The starting design is an antibody Fv modelled against a GYD domain-containing protein from Pseudomonadota.

Target sequence: MALETYLVQVAFTAEAMAGLVKHPENRLSSMIPIVEKMGGKFIGSWISFGEYDSIAVIEMPDHVHIKAFSMAAMAGGGLRHFHITPMISFEKGVEAMKLAGSLAYQAPQED

Starting design: VH: QVQLQESGPGLVKPSETLSLTCTVSGFSISGYGWHWVRQAPGKGLEWLGVIDFDGNTVYNTPFTSRLTISVDTSKNQFSLKLSSVTAADTAVYYCARMLFFYFDHWGQGTLVTVSS VL: EIVLTQSPDFQSVTPKEKVTITCRASQSVHDMLHWYQQKPDQSPKLLIKHATKLDSGIPSRFSGSGSGTDFTLTINSLEAEDAATYYCQQTVSYPLTFGQGTKLEIK

Modelled complex:
Amino acid sequence: MALETYLVQVAFTAEAMAGLVKHPENRLSSMIPIVEKMGGKFIGSWISFGEYDSIAVIEMPDHVHIKAFSMAAMAGGGLRHFHITPMISFEKGVEAMKLAGSLAYQAPQED
Amino acid sequence: QVQLQESGPGLVKPSETLSLTCTVSGFSISGYGWHWVRQAPGKGLEWLGVIDFDGNTVYNTPFTSRLTISVDTSKNQFSLKLSSVTAADTAVYYCARMLFFYFDHWGQGTLVTVSS
Amino acid sequence: EIVLTQSPDFQSVTPKEKVTITCRASQSVHDMLHWYQQKPDQSPKLLIKHATKLDSGIPSRFSGSGSGTDFTLTINSLEAEDAATYYCQQTVSYPLTFGQGTKLEIK
């Protein structure tokens, strides 16, 4: 069964981040069992800079599964934002480019 | 500091609805999962269900037809309704906050007795 | 549903002894296994989170170990105030489940 790929970006609540500073640990690796139970794959996670505190790349069977995962993660507590970006492989991107090129759009003549 | 306080009637008649409210103080209800757990006299802990701040709920299987958990973000409260109660529902009911998949705060518990 | 089986169900212990309580999960819970202490007429209190992490304010005589399916709570040099019922809990999958409890009494 083909899996879909998702970029997940999360932000912690201030209280949760203060707790992690006091007792450092990788909380995102604790989500691996949930992803696997849903038939997905946990590809990796990283601390990020800026608006979000961390990111993960995960594979899930479909949009319902990734949405259910986000609900479970939020229910676990300590997150104030959970952002999902669906992604396709570059190979599928090439298929999309070919499809776009077959549409009847033509740029106006410039001469 | 986070504090949780259960409130509601301590006595409920059989076949009626048990209704409890957990008032959260010290922090907003957003960002956490809010759970109900009960403990029959002399027995162990039994998880009843959860609601997140978006209103998504999960109930333990024996309770799916009788249990409703709801949240009122404007009052910083979440609630439990358990319909069609019997003597088997007599228990101390706890509300609890989940942080990073563990319960970091529990209410003090409230005993609900189901009796004629 | 993941079943958590604690051992022993009950133990009468002498102060200053070492006490070991086990929790076995029917399938892997990785590190999503937590320990709570419940003294008589009180609500449960978090002791150990994620199998091994001592919660803030908990005495260092408490420790946790294990991952996957086999977990242990250890009390080194038991004190009288540790007379309580101890529960393990998994939070990897719904329904969330607790072990049946281990009651410790002082001889």

All structures and binding effects here are computed rather than measured, and may be mistaken. Numbering runs sequentially along each chain, and binder residues are labelled heavy or light.

In CDR-H3, heavy F100 lies against target F12, A16, L20 and R27, and heavy F101 against target M31, I34 and G76. The backbones of CDR-H1 and CDR-H3 hydrogen-bond to the target stretch from A75 to G78, while heavy R97 forms a salt bridge with target E15. The light chain rests along the target helix carrying S30, P33 and K37. This design is the first reference.

## Variant 1

Problem: Consider heavy F101G with light H30D. Does the pair raise, lower or preserve predicted binding?

Solution: Lowers it. Heavy F101 loses the ring that covers target M31 and I34, and light H30, beside target P33, becomes an acid. The variant cannot be placed reliably, and either substitution could be responsible.

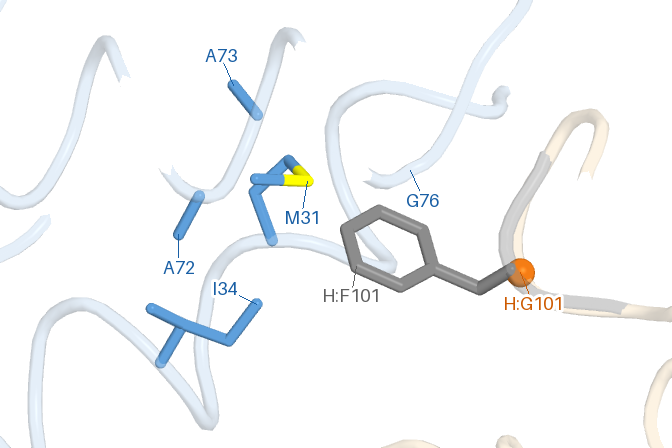
Heavy F101G is laid onto the reference pose near target M31, I34 and G76, with the old side chain gray, the new orange and target residues blue. Throughout, dashed lines are the polar contacts of just the one model drawn; a bond that most other predictions lack is treated as absent in the text.

## Variant 2

Problem: With heavy F53Q and light H30Y, is predicted binding stronger or weaker?

Solution: Stronger, and this variant becomes the reference. Light H30 reaches only target P33, whereas tyrosine also meets target I34 and K37. Glutamine gives up heavy F53's contact with target M74. The larger light-chain ring plausibly covers the helix better, though neither substitution is tested alone.

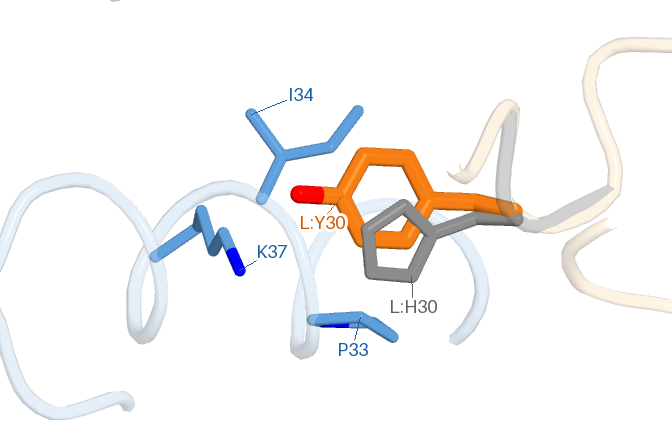
Light H30Y is shown by target P33, I34 and K37, with the old binder laid onto the new pose.

## Variant 3

Problem: True or false: with light K53T, the design is predicted to bind less well than the reference.

Solution: False; it is expected to bind about as well. In CDR-L2, light K53 forms a salt bridge with target E25 but also sits near the positive target R27. Threonine has no steady contact, so losing attraction and repulsion together may balance out. The reference stays.

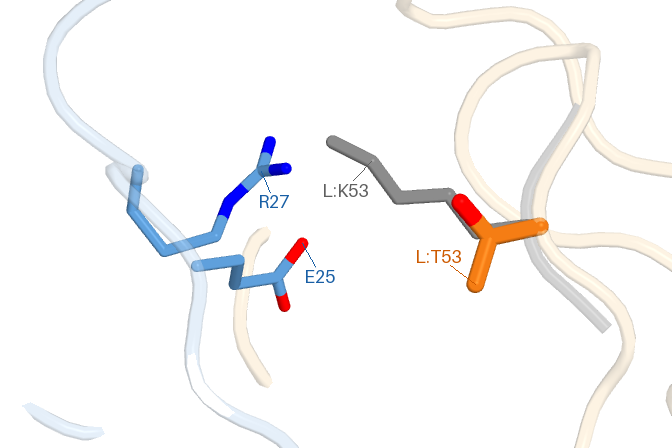
Light K53T is shown with target E25 and R27.

## Variant 4

Problem: Does heavy Y32N help or harm modelled binding?

Solution: It harms it. Heavy Y32, in CDR-H1, hydrogen-bonds to target T13 and lies against target G77 and G78. Asparagine is probably too small to do both jobs, although the variant yields no dependable pose to check.

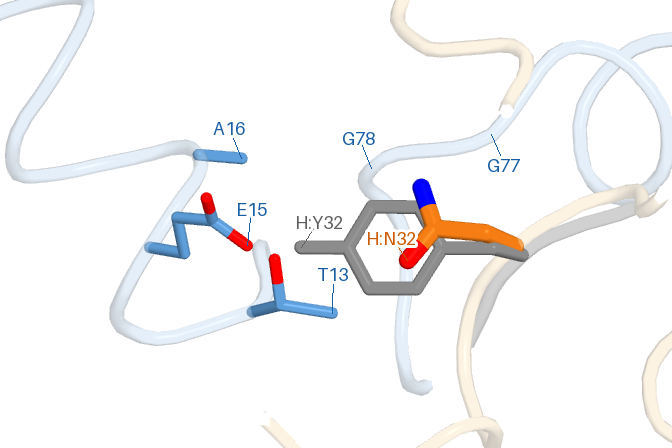
Heavy Y32N is shown near target T13, G77 and G78.

## Variant 5

Problem: Label heavy F27K with heavy G31R as a gain, a loss or neutral for predicted binding.

Solution: A loss. In CDR-H1, heavy F27 only grazes target E15, and lysine packs against it. Heavy G31 makes a backbone hydrogen bond with target G78; arginine instead contacts target T13 and R80, bonding to the latter's backbone. The new contacts may not repay the lost bond, but the two substitutions cannot be separated.

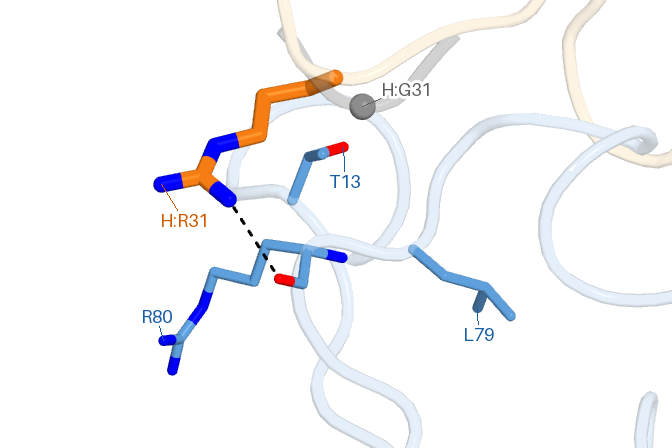
Heavy G31R is shown with target T13, L79 and R80.

## Variant 6

Problem: If light Y94W is the only difference from the reference, does predicted binding remain the same?

Solution: Yes, roughly. Light Y94, in CDR-L3, just brushes target A75, and tryptophan settles against it. Alanine offers little surface to bury, which may be why the closer fit adds nothing evident. The substitution is not kept.

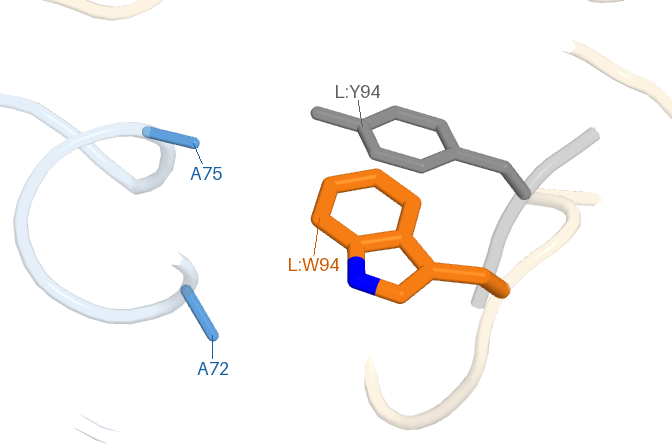
Light Y94W is shown beside target A72 and A75.

## Variant 7

Problem: Consider heavy F101G with light K53T. Does this raise, lower or preserve computed binding?

Solution: Lowers it sharply. No trustworthy pose emerges. Since light K53T alone is neutral, the likely cause is heavy F101G, which removes the ring lying on target M31, A72 and G76. Glycine's flexibility may also loosen the backbone hydrogen bond to target G76.

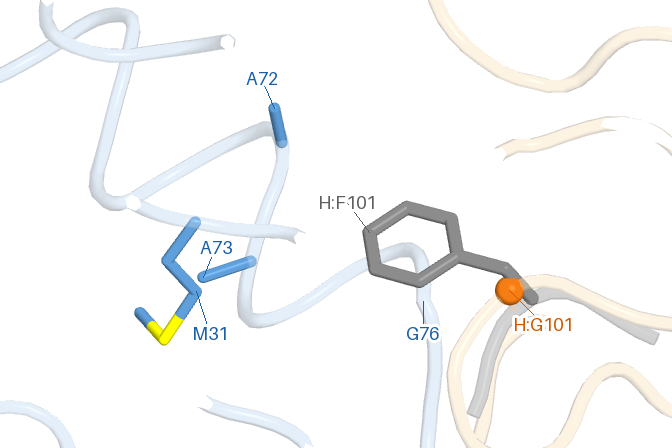
Heavy F101G is shown with target M31, A72, A73 and G76.

## Variant 8

Problem: Pick the word for predicted binding with light S56T: stronger or weaker?

Solution: Neither; it is about equal. Light S56, in CDR-L2, scarcely reaches target H23, while threonine hydrogen-bonds to it. Such a bond may merely replace one with water. The reference keeps serine.

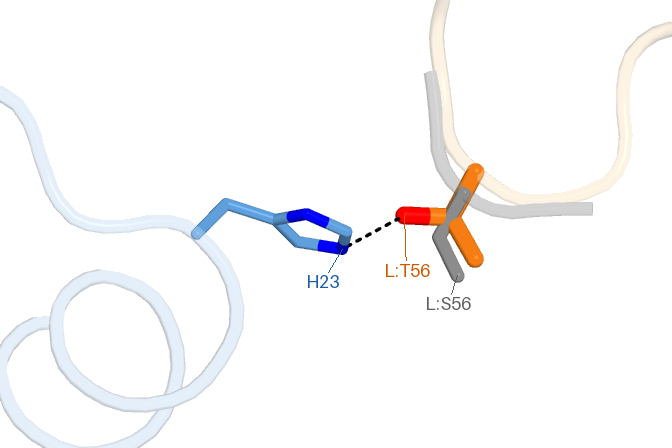
Light S56T is shown next to target H23.

## Variant 9

Problem: True or false: with heavy M98E and heavy F100Q, expected binding falls below that of the reference.

Solution: True, by a wide margin. Heavy M98 rests on target G76, and heavy F100 covers the largely nonpolar patch of target F12, A16, L20 and R27. Burying an acid and an amide here would probably be costly, but the variant has no reliable pose and neither substitution is isolated.

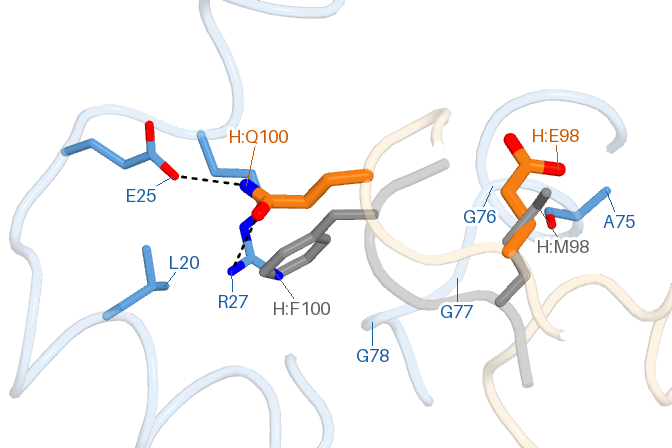
Heavy F100Q and M98E are shown near target L20, R27 and G76.

## Variant 10

Problem: Do light M32V and light S56H together help or harm predicted binding?

Solution: They harm it. Light M32, in CDR-L1, skims target M31 and I34, and the shorter valine loses even that. Histidine both packs against target H23 and hydrogen-bonds to it, while heavy D104 no longer sits close to the like-charged target E15. These apparent benefits leave the loss poorly explained, though retreating from the helix may contribute.

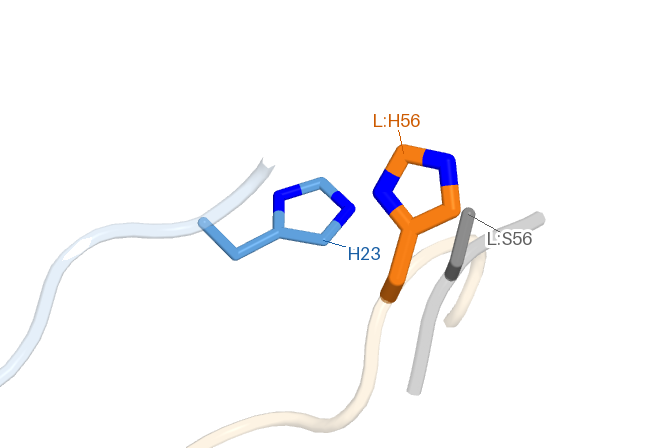
Light S56H is shown with target H23.

## Variant 11

Problem: Is heavy L99D with heavy F101L a gain, a loss or neutral for modelled binding?

Solution: A large loss. Heavy L99 lightly touches target A16 and G76 to G78, which offer aspartate no opposite charge. Leucine at heavy 101 stays hydrophobic but lacks the broad ring that meets target M31 and A72. Either could matter, and the variant's placement is uncertain.

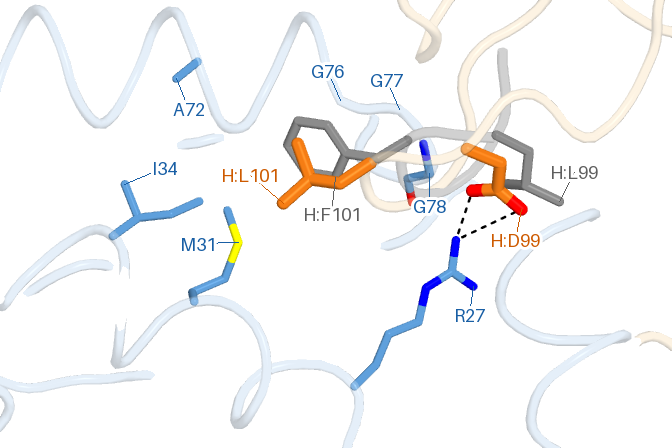
Heavy F101L and L99D are shown near target M31, A72 and G76 to G78.

## Variant 12

Problem: If heavy G31I and heavy F101L are the only differences from the reference, does predicted binding stay the same?

Solution: No, it falls steeply. The ring of heavy F101 is gone again, and branched isoleucine may distort the backbone through which heavy G31 bonds to target G78. No convincing pose is found, and the share of each substitution is unknown.

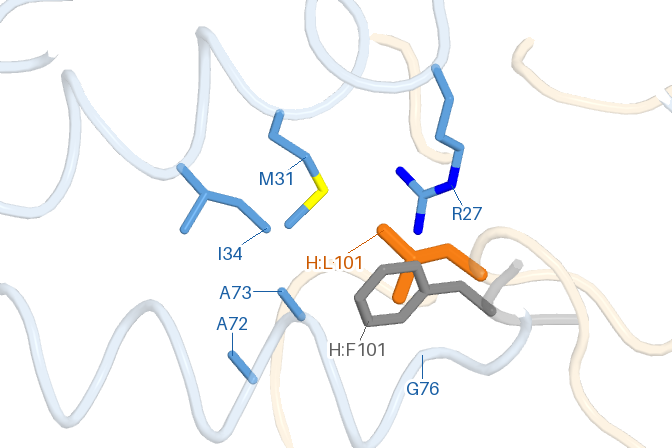
Heavy F101L is shown among target M31, I34, A72 and G76.

## Variant 13

Problem: Consider light M32F. Does it raise, lower or preserve predicted binding?

Solution: Raises it, making this the reference. Where methionine only skims target M31 and I34, phenylalanine packs against target S30 and I34, and neighbouring light D31 gains a hydrogen bond to target S30. A rigid ring seems to fill the space beside the helix better than methionine or valine. Heavy D104 also loses its close approach to target E15, but that happens in variant 10 without a net gain.

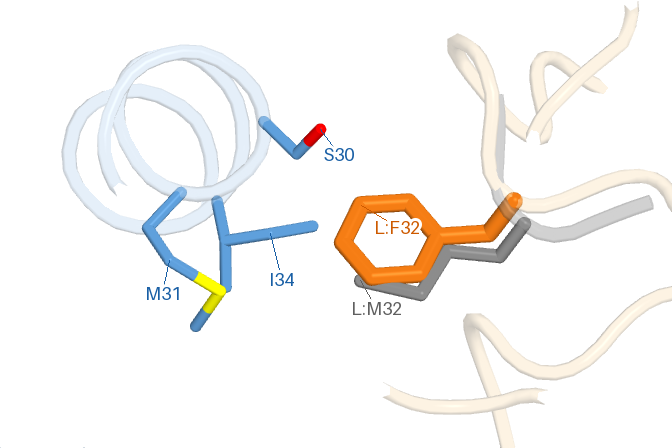
Light M32F is shown with target S30, M31 and I34.

## Variant 14

Problem: With heavy D54N and light K53P, is computed binding stronger or weaker?

Solution: Stronger, and both substitutions enter the reference. Heavy D54 has no steady contact, whereas asparagine brushes target M71 and M74. Nearby, heavy D52 now rests on target A75, and heavy Q53 meets target M74 and hydrogen-bonds to the backbone of target L79. Proline drops light K53's now faint contact with target E25. Removing a charge may let CDR-H2 approach a nonpolar surface, but the credit belongs to the pair.

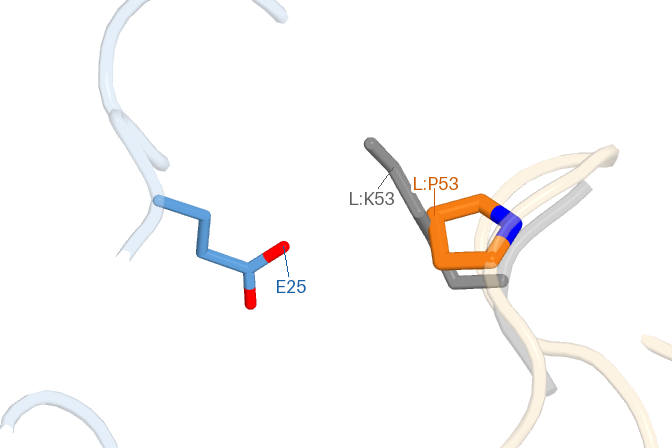
Light K53P is shown with target E25.

## Variant 15

Problem: True or false: light S56N leaves predicted binding weaker than that of the reference.

Solution: False; it is about the same. In this reference, light S56 already touches and hydrogen-bonds to target H23. Asparagine does likewise, so serine stays.

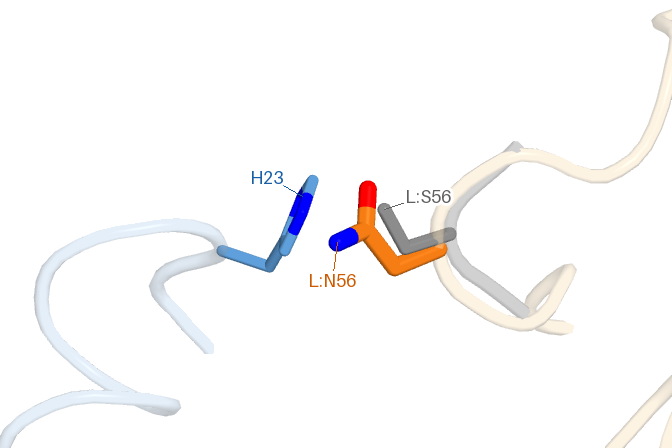
Light S56N is shown beside target H23.

## What the predictions favor

The best design is variant 14, carrying heavy F53Q and D54N with light H30Y, M32F and K53P. It is predicted to bind far better than the start, with moderate confidence in the modelled interface.

Final design: VH: QVQLQESGPGLVKPSETLSLTCTVSGFSISGYGWHWVRQAPGKGLEWLGVIDQNGNTVYNTPFTSRLTISVDTSKNQFSLKLSSVTAADTAVYYCARMLFFYFDHWGQGTLVTVSS VL: EIVLTQSPDFQSVTPKEKVTITCRASQSVYDFLHWYQQKPDQSPKLLIKHATPLDSGIPSRFSGSGSGTDFTLTINSLEAEDAATYYCQQTVSYPLTFGQGTKLEIK

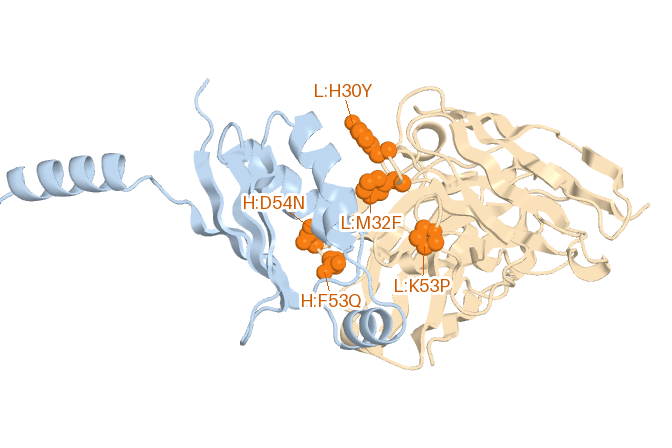
The final complex is shown with the target pale blue, the binder pale orange and side chains that differ from the start as orange spheres.

The predictions favor an aromatic heavy-chain core around target G76 to G78, secured by backbone hydrogen bonds. Keep tyrosine at heavy 32 and, on the evidence of paired substitutions, phenylalanine at heavy 100 and 101, nonpolar residues at heavy 98 and 99, and glycine at heavy 31.

Along the target helix from S30 to K37, they favor more rings: phenylalanine at light 32 and probably tyrosine at light 30. Neutral amides at heavy 53 and 54 appear to suit the surface around target M74, though neither is tested alone. Single substitutions at light 53, 56 and 94 make little difference, even when they add a contact.

The changes to avoid are those found in variants with weaker predicted binding: shrinking the core aromatics, putting acids at heavy 98 or 99, and adding bulk at heavy 31.